# Design review of a minibinder against a bacterial UspA domain-containing protein

A methionine on one helix of the target, a bacterial UspA domain-containing protein, marked the site: aromatic side chains of the 66-residue starting binder gathered around it.

Target sequence: MINQAKYQNILLCTDYSKDAEMAFVHAYDQANKYKAKLHIMNVIPSVNPCKVQISEKSMSKKKSDKTDEHHSLQELGALKKVYNKRCIDLPNYEFVIKIGSPDVKIIRYSQKNNIDMIILGTAGRHETKRLTYVRTAANVSKYANCQVITIGNPKY

Starting binder: DYYYVIVHYKDGLAEVRNEIPESESLEDWKRYFEEQGFDVLSAEERIEPVARGLARVGYYFLRKRQ

That residue, target Met22, met binder Tyr3, Phe33 and Phe38. Alongside, the binder's first strand formed backbone hydrogen bonds with target Val148, Thr150 and Gly152, and its first helix lay against target His26.

All structures and binding outcomes here were computed, not measured. Each round made one change to the best design so far, called the reference.

Round 1. His8Leu replaced a first-strand histidine that rested on target Ser141 and paired with the backbone of target Val148. Judged against the reference, it diminished predicted binding and was dropped. The variant could not be placed reliably on the target. Leucine may have been a poor partner for the polar serine.

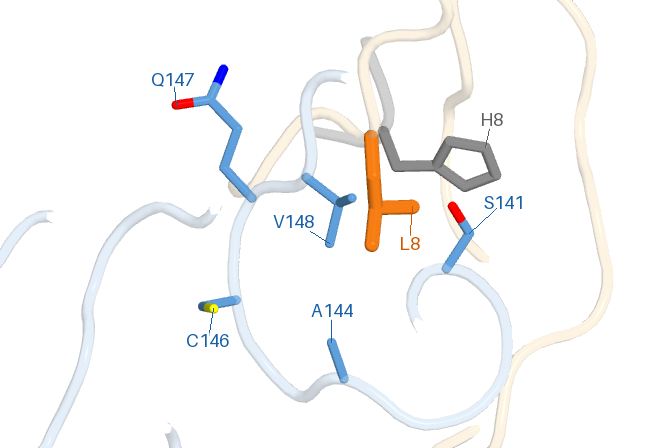
His8Leu, with the old side chain in gray, the new one in orange, and target Ser141, Ala144, Cys146, Gln147 and Val148 in blue. Each close-up shows one of several predicted models, with close polar atoms joined by dashes; the discussion ignores those that don't recur across predictions.

Round 2. Glu19Asn altered a loop residue with no stable target contact. It seemed to help predicted binding and became part of the reference. The asparagine found no stable partner either, and binder Lys10 lost touch with target Gln147, so the contacts did not explain the gain.

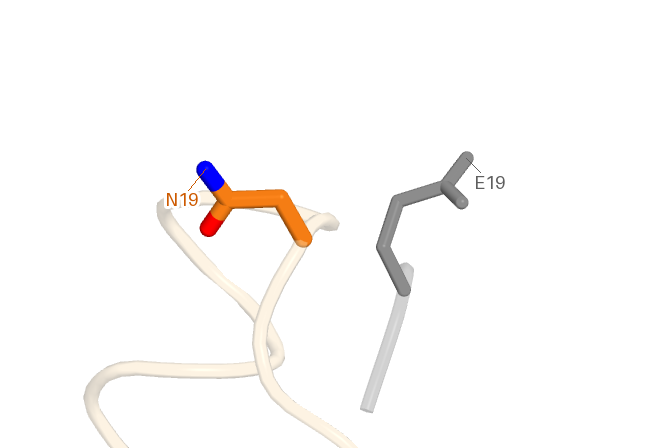
Glu19Asn, with the old binder overlaid on the new pose and no target residue near enough to draw.

Round 3. Ala51Glu changed a loop alanine that lay against target Tyr143 and shared a backbone hydrogen bond with target Lys142. It greatly weakened modelled binding and was discarded. No dependable pose emerged. Despite the nearby lysine, a long, charged side chain may not have fitted where the backbones came so close.

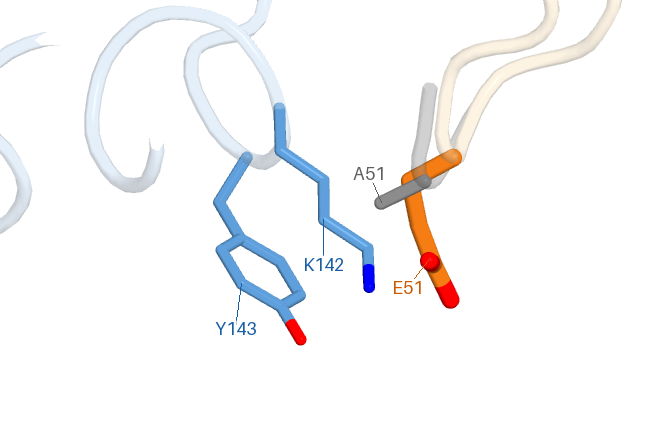
Ala51Glu beside target Lys142 and Tyr143.

Round 4. Val50Ala shortened the neighbouring loop residue, which leaned on target Lys142. For this change, predicted binding was far lower, and valine stayed. The binder's placement became uncertain. Valine probably covered the hydrocarbon part of the lysine in a way that a lone methyl group could not.

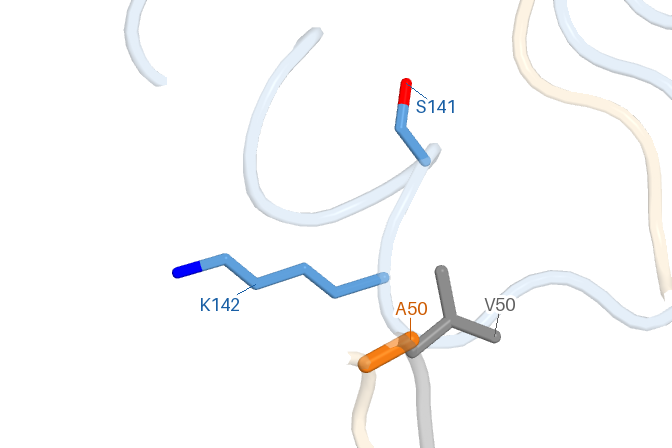
Val50Ala with target Ser141 and Lys142.

Round 5. Ile6Thr changed a first-strand residue whose backbone paired with target Thr150. Computed binding went down, and the reference stood. The pairing survived and binder Lys10 regained target Gln147, but binder Tyr4 no longer packed against target Gly152. Threonine retains isoleucine's branching, so size or hydrophobicity may have helped seat the strand.

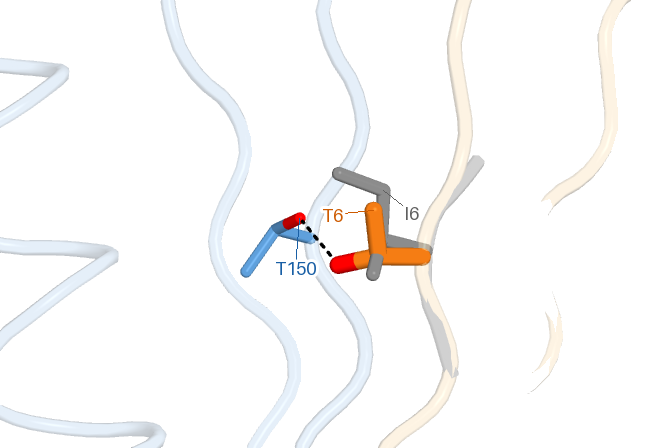
Ile6Thr opposite target Thr150.

Round 6. Tyr32Ile replaced a helix tyrosine that lay against target His26 and hydrogen-bonded to both it and target Asp29. Compared with the reference, predicted binding was diminished, and the change was dropped. Isoleucine only grazed target His26 and Gln30, and binder Tyr4 lost its packing against target Gly152. Binder Gln36 picked up packing and a hydrogen bond with His26, perhaps compensating in part for the missing ring and hydroxyl.

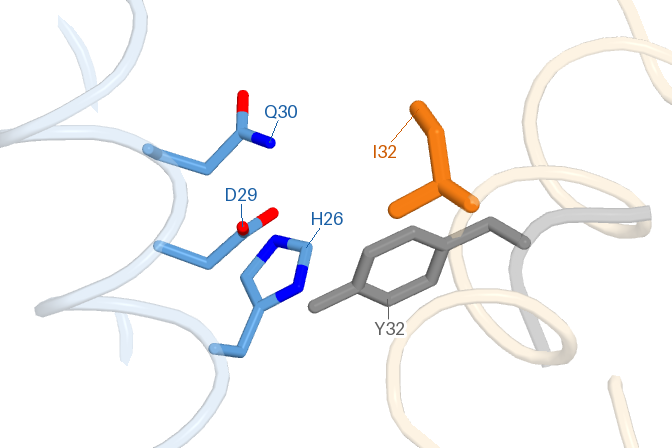
Tyr32Ile near target His26, Asp29 and Gln30.

Round 7. Glu22Ile altered a loop residue whose backbone hydrogen-bonded to target Lys6. It appeared to hurt modelled binding and was not kept. Isoleucine made no lasting target contact. Its branching may have shifted the loop, or the lost charge may have helped attract the lysine.

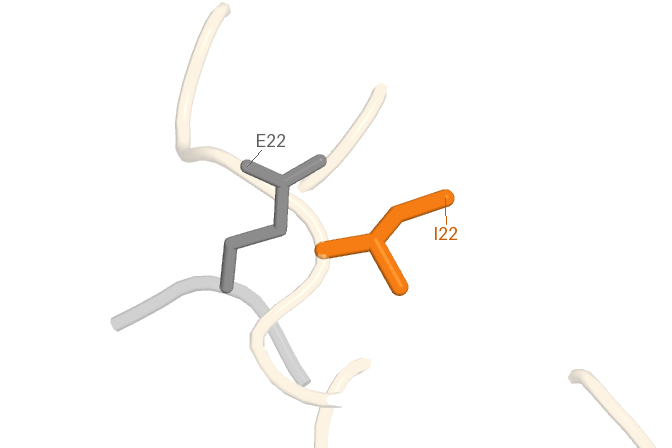
Glu22Ile, with no target residue within drawing distance.

Round 8. Val7Gly removed a first-strand side chain that sat against target Gln147 and Ile149. It sharply weakened predicted binding and was discarded. The modelling settled on no reliable complex. Glycine probably both left a gap and loosened a strand that valine had helped keep extended.

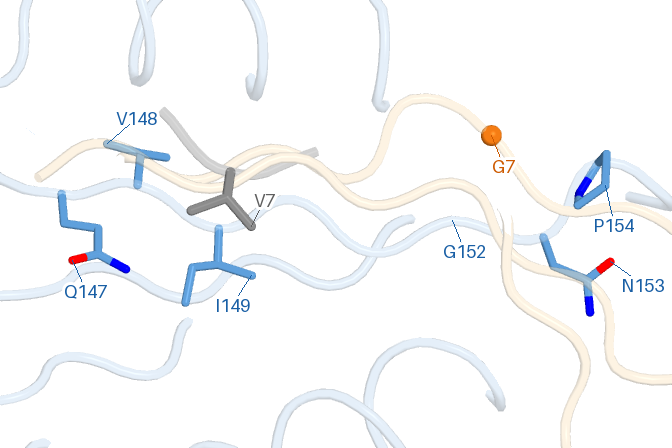
Val7Gly overlaid on the earlier design's pose, with target residues including Gln147, Val148 and Ile149.

Round 9. Tyr2Arg replaced a ring at the start of the first strand that touched target Pro154. Computed binding was much lower, so tyrosine remained. No trustworthy pose was available for reading new contacts. Aromatic rings pack well against proline, and a flexible, charged arginine may have been a poor substitute.

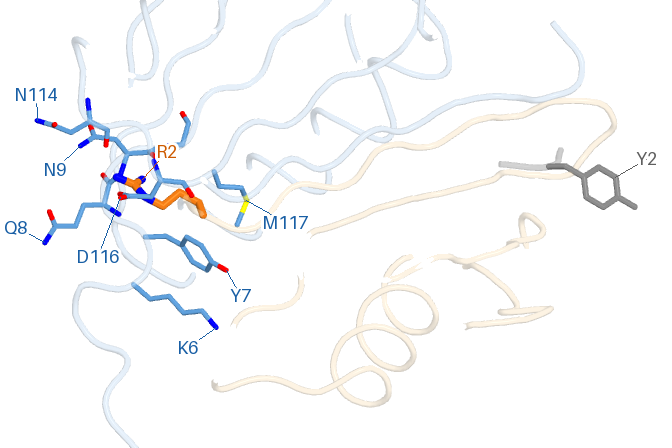
Tyr2Arg overlaid on the earlier design's pose, with target residues including Lys6, Tyr7, Asn114 and Asp116.

Round 10. Tyr3His changed a first-strand ring resting on target Met22. Predicted binding fell steeply, and the reference was retained. The variant had no well-defined position on the target. The smaller, more polar histidine probably offered methionine too little hydrophobic surface.

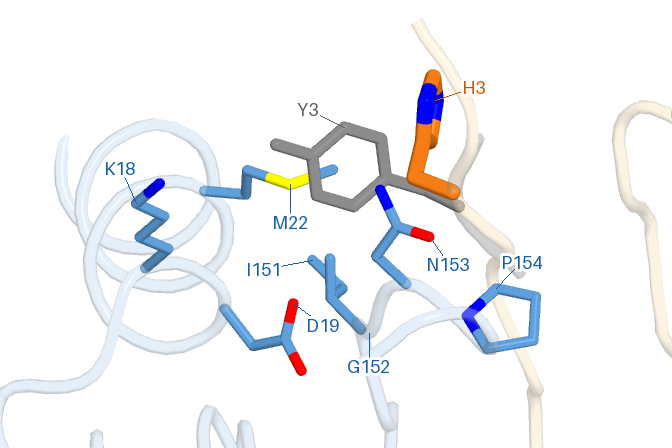
Tyr3His among target residues including Lys18, Asp19, Met22 and Ile151.

Round 11. Trp29Ile replaced a helix tryptophan that contacted target His26 and Ile149. Against the reference, predicted binding was about the same, and the change was not adopted. Isoleucine had no persistent target contact. Binder Tyr4 also lost its packing against target Gly152, and binder Glu24 its hydrogen bond to target Tyr7. The large ring apparently contributed less than its contacts suggested.

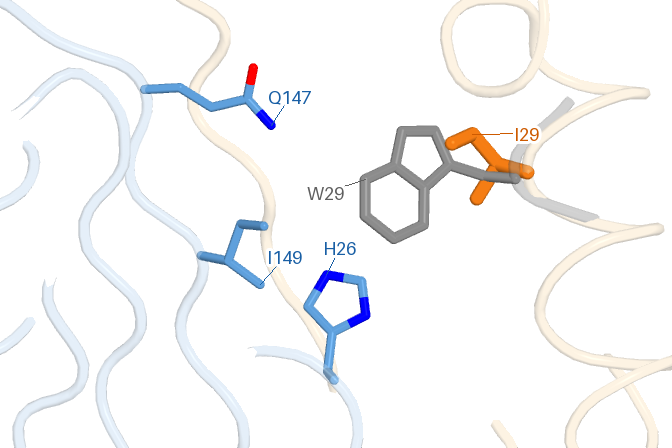
Trp29Ile with target His26, Gln147 and Ile149.

Round 12. Tyr32Phe kept the helix ring that lay on target His26 but removed the hydroxyl available to bond with target His26 and Asp29. It seemed to hurt predicted binding badly and was dropped. No reliable pose remained. Both replacements at this position lacked the hydroxyl, suggesting that its hydrogen bonds mattered. Why phenylalanine cost more than isoleucine was unclear, though the retained ring may have kept binder Gln36 from stepping in.

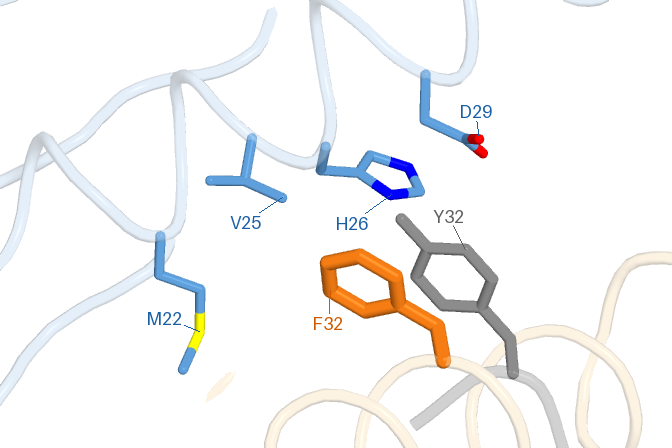
Tyr32Phe near target Met22, Val25, His26 and Asp29.

Round 13. Tyr9Asn replaced a first-strand tyrosine that only brushed target Gln147. It strengthened modelled binding and joined Glu19Asn in the reference. Asparagine hydrogen-bonded to Gln147, while binder Lys10 gained hydrogen bonds to the backbone of target Ser141 and Ala144 and settled against target Asn145. The short amide probably suited the glutamine better and let the adjoining loop approach.

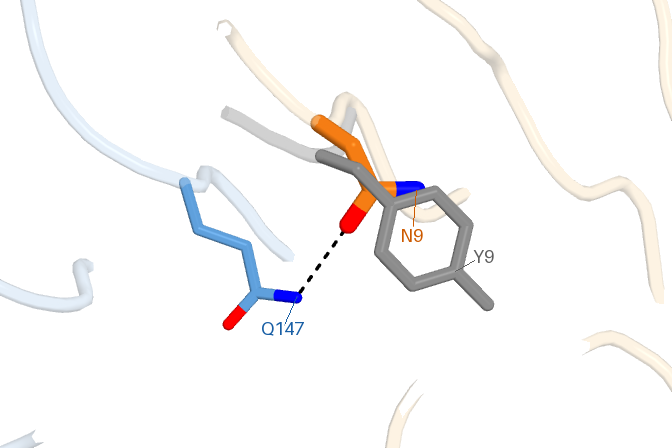
Tyr9Asn beside target Gln147.

Round 14. Glu24Gln neutralised a loop glutamate that formed a salt bridge with target Lys6 and hydrogen bonds with target Tyr7 and Gln147. Predicted binding was far higher, and the change was carried forward. Glutamine kept the hydrogen bonds without the salt bridge. Binder His8, Ile20 and Pro21 gained packing against target Val148, Gln147 and Tyr34, respectively, although binder Lys10 left target Asn145. A neutral amide costs less to remove from water than a carboxylate, which may have allowed the loop to sit closer.

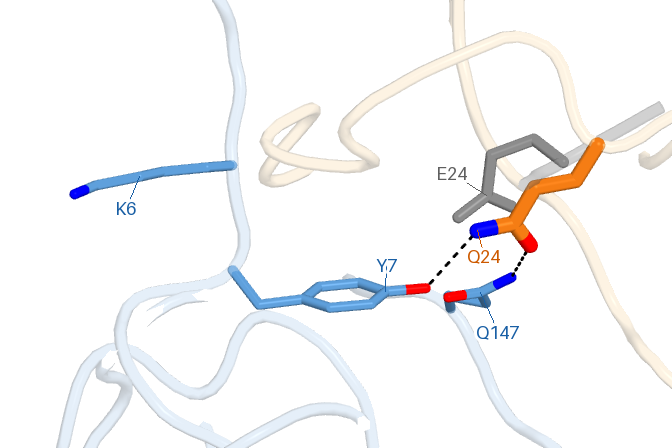
Glu24Gln with target Lys6, Tyr7 and Gln147.

Round 15. Ile6Tyr put a ring on the strand residue paired with target Thr150. Computed binding declined, and isoleucine stayed. The backbone bond persisted, and binder Glu22 gained a hydrogen bond to target Tyr34, so the contacts did not account for the decline. Taken with Ile6Thr, the result hinted at a preference for an aliphatic, nonpolar side chain.

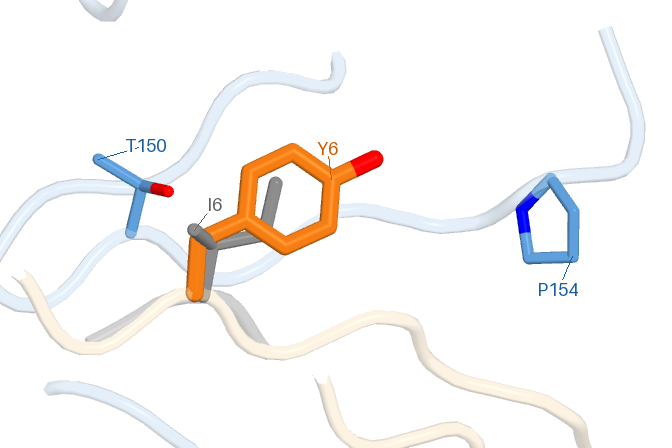
Ile6Tyr near target Thr150 and Pro154.

Round 16. Asn19Asp put a charge on a loop residue that by now paired with the backbone of target Tyr7 and both touched and hydrogen-bonded to target Asp116. Relative to the reference, predicted binding was diminished, and the change was discarded. Aspartate held no stable contact. The packing that binder His8, Ile20 and Pro21 had gained in round 14 disappeared, and Pro21 met Asp116 instead. Repulsion from Asp116 was a plausible cause, consistent with glutamate also faring worse than asparagine here.

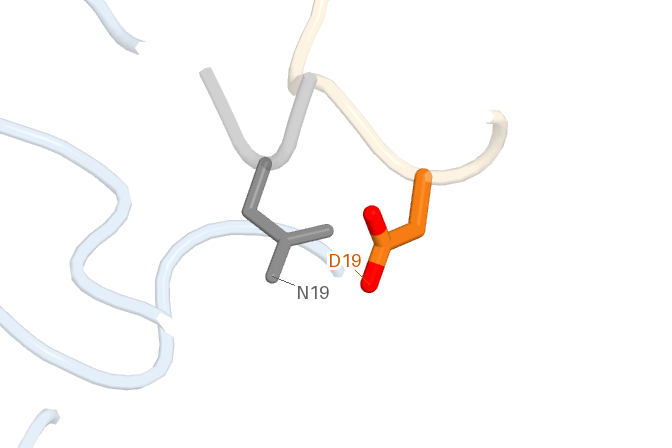
Asn19Asp, with the old binder overlaid on the new pose and no target residue near enough to draw.

The best design was the reference from round 14, carrying Tyr9Asn/Glu19Asn/Glu24Gln. It was predicted to bind far better than the starting binder, and its interface was modelled with confidence.

Final binder: DYYYVIVHNKDGLAEVRNNIPESQSLEDWKRYFEEQGFDVLSAEERIEPVARGLARVGYYFLRKRQ

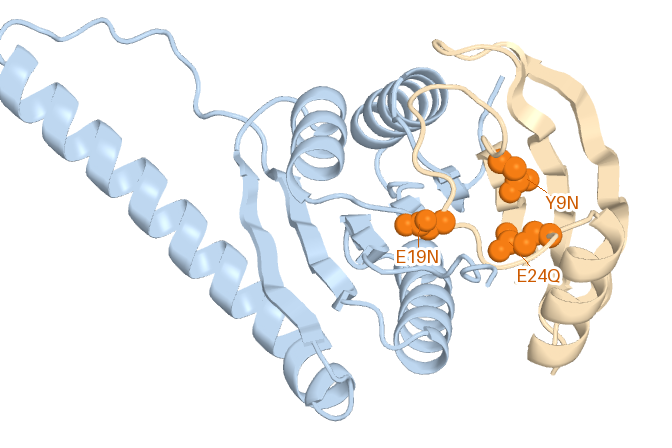
The final complex, with the target in pale blue, the binder in pale orange, and the side chains of Tyr9Asn/Glu19Asn/Glu24Gln as orange spheres.

The predictions favored a binder strand paired with the target backbone from Val148 to Gly152. On that strand they preferred Tyr3 against target Met22, Val7 against target Ile149, His8 beside target Ser141, and isoleucine at position 6. Binder Tyr2 was also strongly preferred to arginine, although it was not among the final contacts. Beyond the strand, they favored binder Tyr32, with its hydroxyl, at target His26 and Asp29, and the compact, nonpolar binder Val50 and Ala51 at target Lys142 and Tyr143. Binder position 29 tolerated isoleucine in place of tryptophan.

Every predicted gain came from a neutral amide: binder Asn9 at target Gln147, Asn19 at target Tyr7 and Asp116, and Gln24 at target Tyr7 and Gln147. The predictions argued against acidic side chains at binder positions 19, 24 and 51, though Glu22 did better than isoleucine. They also argued against trimming binder Val7 or Val50 and against giving up the tyrosines at positions 2, 3 and 32.